# An antibody Fv against a HigA family antidote protein

One arginine, near the end of a target helix, is contacted by four light-chain residues in the starting model, while the heavy chain follows the short loop just beyond it. The target is a HigA family addiction module antidote protein from an Alphaproteobacteria bacterium.

Target sequence: MAAMTARHETIKPAHPGEHLREDYIPALKRAGVTLSGLARNLRTSRNNLNLILDARRGVSPEMAVKLAAVFPHTTPEFWANMQSNHDLWLARKTVDTSGITAVAVGQQAV

Starting Fv: VH: EVQLVESGGGLVQPGGSLRLSCAASGYTIELYSMHWVRQAPGKGLEWVARVYDSLDDTSYNQKFKGRFTLSVDNSKNTAYLQMNSLRAEDTAVYYCARGALDWWGQGTLVTVSS VL: DIQMTQSPSSLSASVGDRVTITCRSSQSLQYSDRNNYLHWYQQKPGKAPKLLIYTASNLQSGVPSRFSGSGSGTDFTLTISSLQPEDFATYFCSQFHQLPWTFGQGTKVEIK

Every effect comes from comparing the scores of predicted interfaces, so structures and outcomes alike are computed rather than measured. HC and LC mark the binder's heavy and light chains, each numbered sequentially.

The arginine is target R30. The target loop comprises G32, V33 and T34, and the helical region after it carries L35, S36, G37, R40 and R46. Each step mutates the parent sequence, meaning the best design so far.

## The tyrosines beside the target loop

Step 1 combines HC Y32T in CDR-H1 with HC Y52L in CDR-H2, and the variant is far inferior by the score. In the parent sequence, both tyrosines rest against target V33. HC Y52 also touches target K29 and T34 and hydrogen-bonds to the V33 backbone. The smaller replacements may cover this surface poorly, but the variant cannot be placed reliably, so its contacts are unknown.

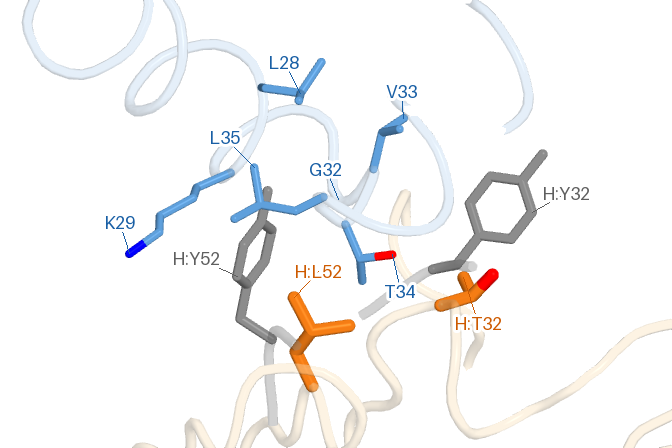
HC Y32T and Y52L are overlaid on the earlier pose near target K29 and G32 to L35, with old side chains gray, new ones orange and target residues blue. Dashes in these pictures mark polar contacts in a single prediction; the description keeps to bonds found in a majority of the models.

Step 2 makes HC Y32S alone. By the score it too is far inferior, and again no dependable pose emerges. This single change suggests that a small hydroxyl-bearing side chain cannot replace the aromatic ring against target V33.

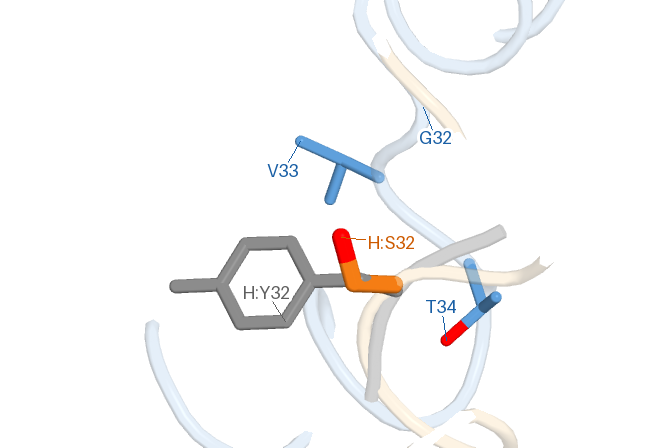
HC Y32S is shown beside target G32, V33 and T34.

## The heavy-chain loops and CDR-L1

Step 3 introduces HC T28I, E30I and S33I with LC Y37F, giving a design that is inferior by the score. HC I28 only grazes target R40, as threonine does. HC I30 and I33 keep their backbone hydrogen bonds, while HC I30 adds packing against target S36 and LC F37 against target A27. However, the pose shifts: HC Y32 and Y52 lose their packing on target V33, as HC A100 does on target A31. These losses may outweigh the new hydrophobic contacts, though no single mutation can be blamed.

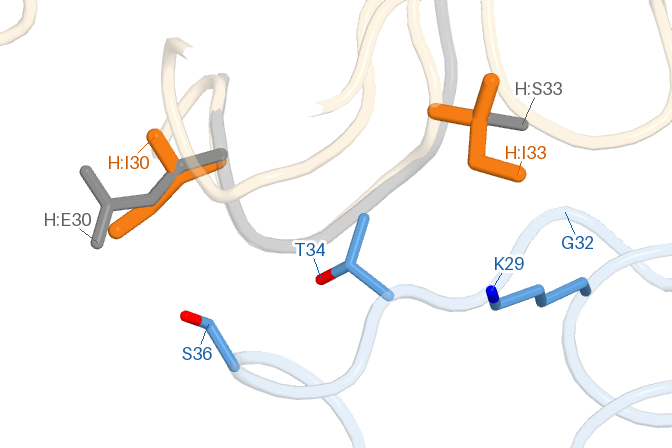
HC S33I and E30I appear with target K29, G32, T34 and S36.

Step 4 pairs HC G99V with LC Y31F and proves far inferior by the score. In the parent sequence, HC G99 of CDR-H3 brushes target A31 and G32, and LC Y31 of CDR-L1 lies against target R30. Valine may crowd the target, or the tyrosine hydroxyl may matter, but the variant's pose is too uncertain to tell.

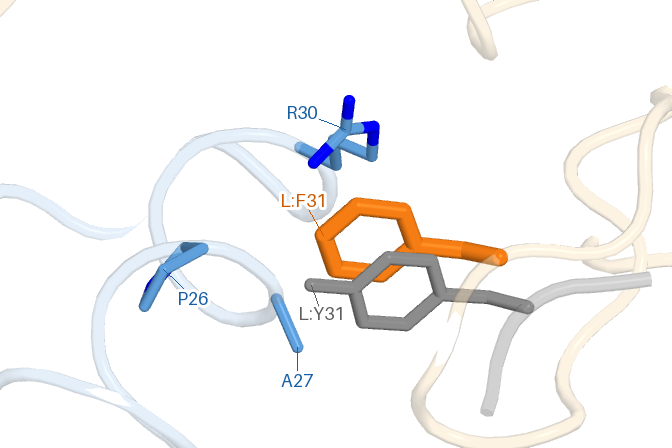
LC Y31F is drawn near target P26, A27 and R30.

Step 5 shortens an acidic CDR-H1 side chain through HC E30D. The result is superior by the score and becomes the parent sequence. Both residues hydrogen-bond to target T34 through their backbone, and the charge is unchanged, so the contacts do not explain the gain.

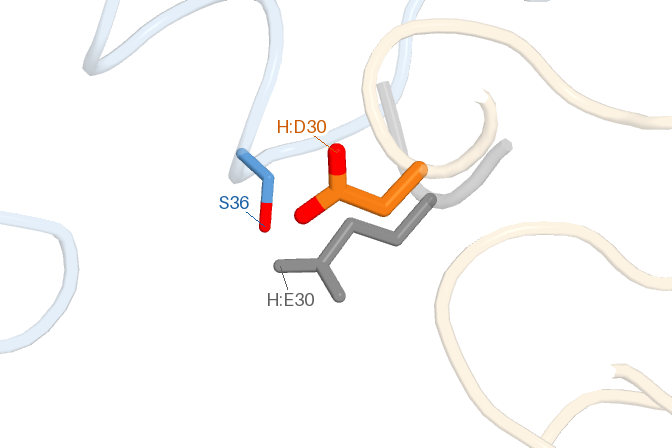
HC E30D is shown next to target S36.

## Around target K29, R30 and A31

In step 6, HC R50K in CDR-H2 is inferior by the score. The arginine sits near the similarly charged target K29, whereas lysine makes no consistent target contact. Relieving that repulsion might be expected to help, so the arginine may have another role, perhaps supporting the binder's loops.

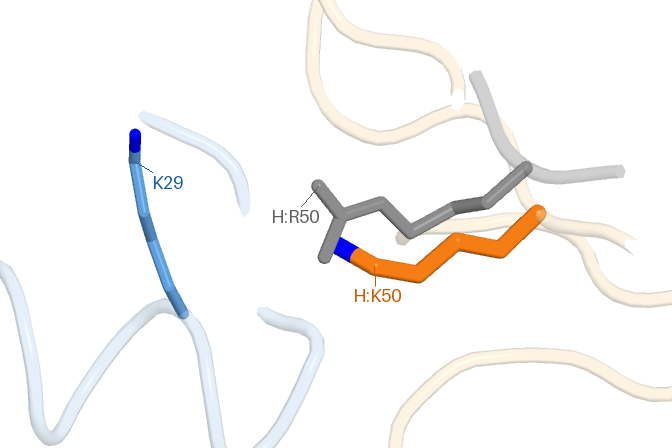
HC R50K appears alongside target K29.

Step 7, HC S33L, is far inferior by the score. Leucine keeps serine's packing and backbone hydrogen bond with target G32 and also reaches target K29. HC Y52 gains a hydrogen bond to the target L35 backbone, and HC D53 gains one to target T34. Meanwhile, HC Y52 stops packing against target V33, and HC A100 loses its backbone bond to target A31. In this setting, a side chain extending toward target K29 may disturb its neighbors.

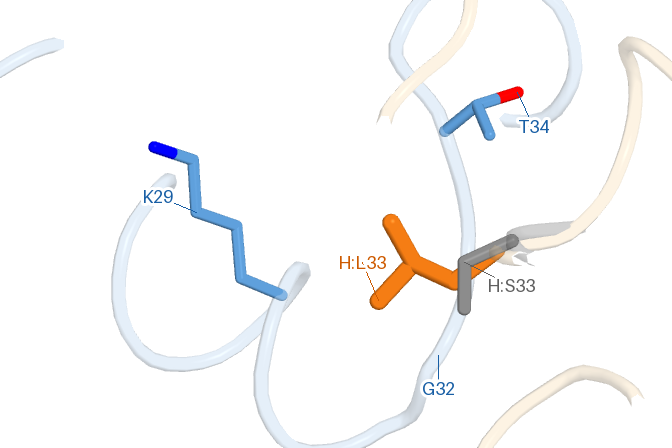
HC S33L is drawn with target K29, G32 and T34.

Step 8 places LC H97L in CDR-L3 and leaves the score essentially unchanged, so the parent sequence stays. Either residue bonds to target R30 through its backbone, which plausibly explains the tolerance for a different side chain.

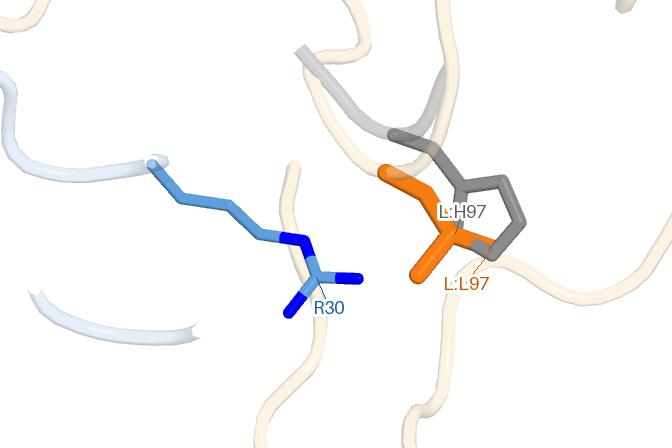
LC H97L is shown beside target R30.

Step 9 joins HC S33I to HC S54G, and by the score the pair is far inferior. HC position 54 has no lasting target contact before or after. Isoleucine, like leucine, holds target G32 and reaches K29. HC D53 gains a hydrogen bond to target S36, but HC Y52 loses both contacts with target V33, and HC A100 loses its bond to target A31. The resemblance to step 7 points toward HC position 33, although glycine could also loosen CDR-H2.

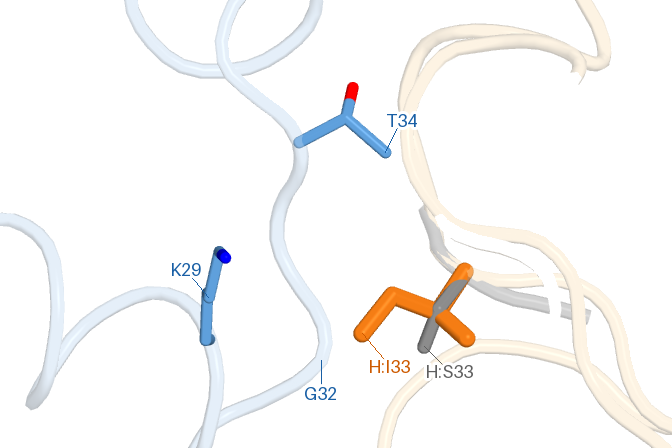
HC S33I appears near target K29, G32 and T34.

With HC D30E and A100G, step 10 is far inferior by the score. Both positions keep their backbone hydrogen bonds, but glycine lacks the methyl group that rests on target A31, and the pose moves. Reversing step 5 probably accounts for part of the decline, and the lost packing may add to it.

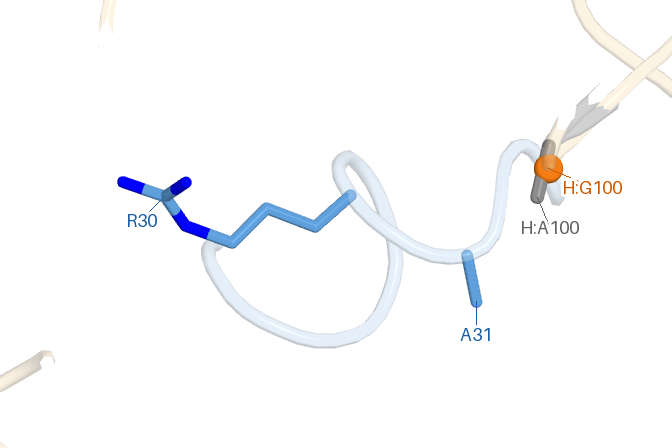
HC A100G is drawn beside target R30 and A31.

## The two flanks, target R40 and R30

Step 11 combines HC T28A, L31S and S33I with LC H97L. This design is superior by the score, and all four mutations enter the parent sequence. HC A28 packs against target R40, which threonine only grazes. HC S31 gives up leucine's packing on target S36, G37 and R40 for a hydrogen bond to R40, keeping its backbone bonds to T34. HC D30 now forms a salt bridge with target R40, suggesting that smaller neighbors let the charges meet. LC L97 only brushes target R30.

HC I33 holds target G32 without reaching K29, and HC Y52 transfers its packing and hydrogen bond from target V33 to L35. HC A100 again loses its bond to target A31, so the losses seen in steps 7 and 9 need not be decisive. The effect of isoleucine seems to depend on its surroundings, and no mutation earns the credit alone.

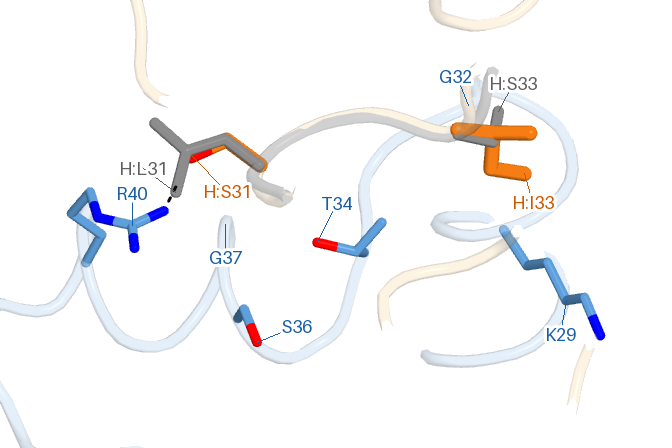
HC L31S and S33I are shown with target K29, G32, T34, S36, G37 and R40.

Step 12 makes HC L55P and LC F96Y. Superior by the score, the pair is carried forward. LC Y96 retains phenylalanine's backbone bond to target R30 and adds packing against it, a contact that suits an aromatic ring and arginine's long, flat-ended side chain. HC position 55 has no steady target contact in either form, but proline could stiffen CDR-H2, so either mutation may contribute.

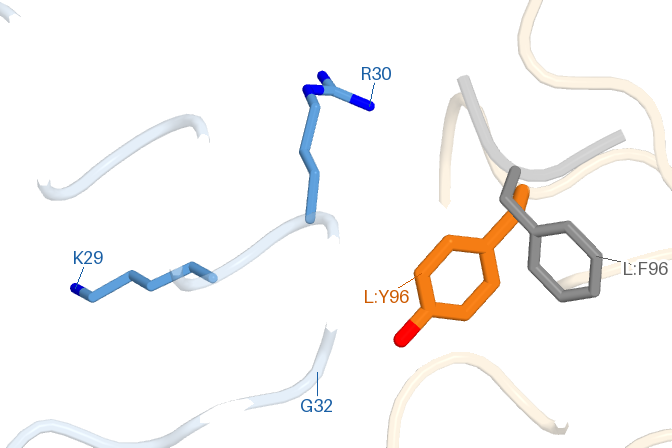
LC F96Y appears with target K29, R30 and G32.

## The three heavy-chain loops and CDR-L3

Step 13 brings together HC S31D, I33A, D53E and P55Y, and the outcome is far inferior by the score. In the parent sequence, HC S31 bonds to target T34 and R40, HC I33 covers target G32, and HC P55 makes no steady contact. HC D53 packs against target T34 and S36, hydrogen-bonds to S36 and forms a salt bridge with R46. A longer acid might fit that network poorly, but without a trustworthy pose the cause remains open.

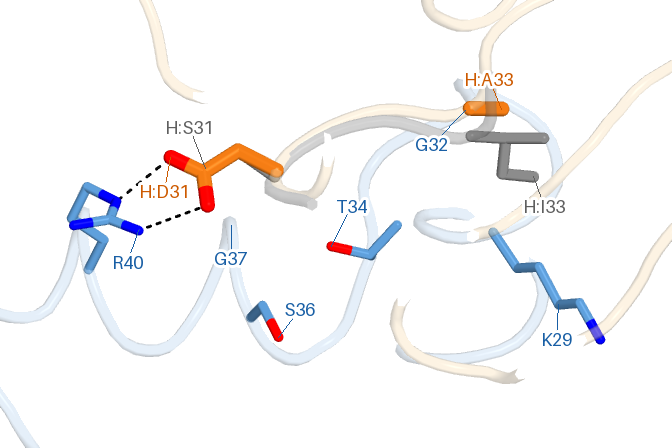
HC S31D and I33A are drawn near target K29, G32, T34, S36, G37 and R40.

Step 14, comprising HC A28P, G99H and A100V with LC Y96D, is far inferior by the score. HC P28 still rests on target R40, and HC H99 gains packing on target G32 and a bond to the R30 backbone. However, HC V100 leaves target A31 and merely skims R30, while LC D96 loses both the bond and the packing with target R30. Added bulk in CDR-H3 may spoil the fit, and the new negative charge yields no salt bridge.

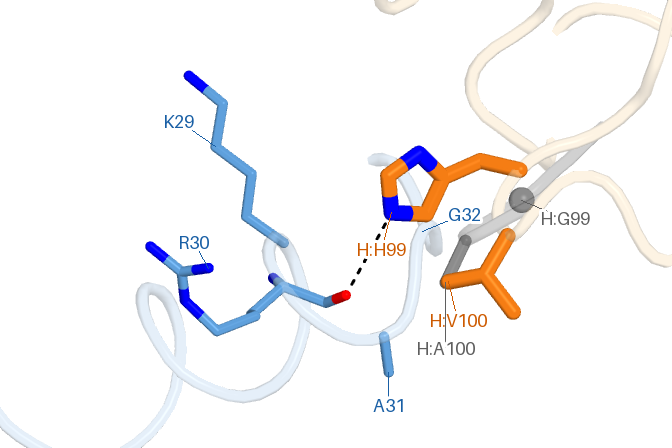
HC G99H and A100V are shown beside target K29, R30, A31 and G32.

Step 15 replaces two aspartates through HC D30R and D53Y. By the score this variant is far inferior, and its position on the target is unresolved. The mutations remove the partners of target R40 and R46 and add a positive charge near a basic surface, a likely electrostatic penalty that cannot be divided between them.

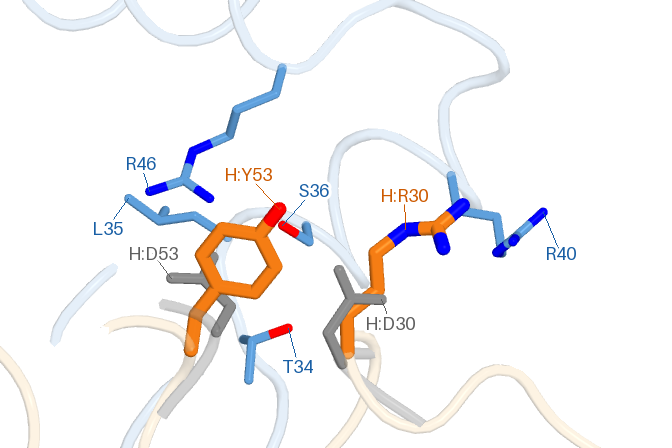
HC D53Y and D30R appear with target T34, L35, S36, R40 and R46.

## The whole interface

The best design is the product of step 12, carrying HC T28A, E30D, L31S, S33I and L55P with LC F96Y and H97L. It is far superior to the starting Fv by the score, and its interface is predicted with confidence.

Final Fv: VH: EVQLVESGGGLVQPGGSLRLSCAASGYAIDSYIMHWVRQAPGKGLEWVARVYDSPDDTSYNQKFKGRFTLSVDNSKNTAYLQMNSLRAEDTAVYYCARGALDWWGQGTLVTVSS VL: DIQMTQSPSSLSASVGDRVTITCRSSQSLQYSDRNNYLHWYQQKPGKAPKLLIYTASNLQSGVPSRFSGSGSGTDFTLTISSLQPEDFATYFCSQYLQLPWTFGQGTKVEIK

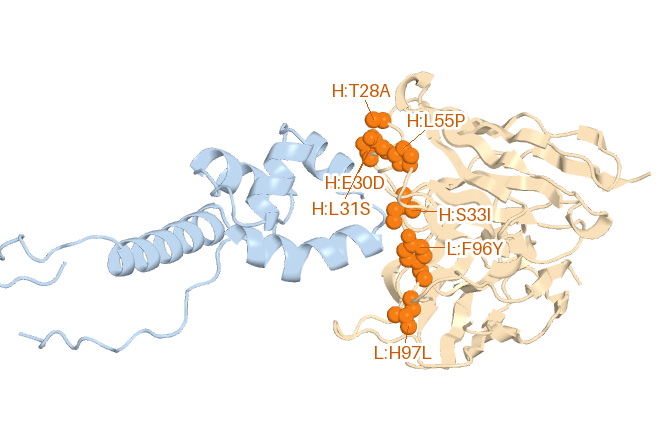
The final complex is shown with the target pale blue, the binder pale orange and side chains that differ from the start as orange spheres.

Along the target loop, the predictions favor backbone hydrogen bonds from HC positions 30, 31 and 33 to target T34 and G32, flanked by tyrosines at HC 32 and 52. Toward target R40 and R46, they favor aspartates at HC 30 and 53, with a small residue at HC 28 and a small polar one at HC 31. Around target R30, they favor tyrosines at LC 31, 37 and 96, while LC 97 accepts histidine or leucine. Near target A31 and K29, they favor keeping HC G99, A100 and R50.

The predictions disfavor shrinking HC Y32, replacing the two aspartates, adding bulk to CDR-H3, and enlarging HC 33 while leucine remains at HC 31. Many of these preferences come from mutations made together, so they are best applied as combinations.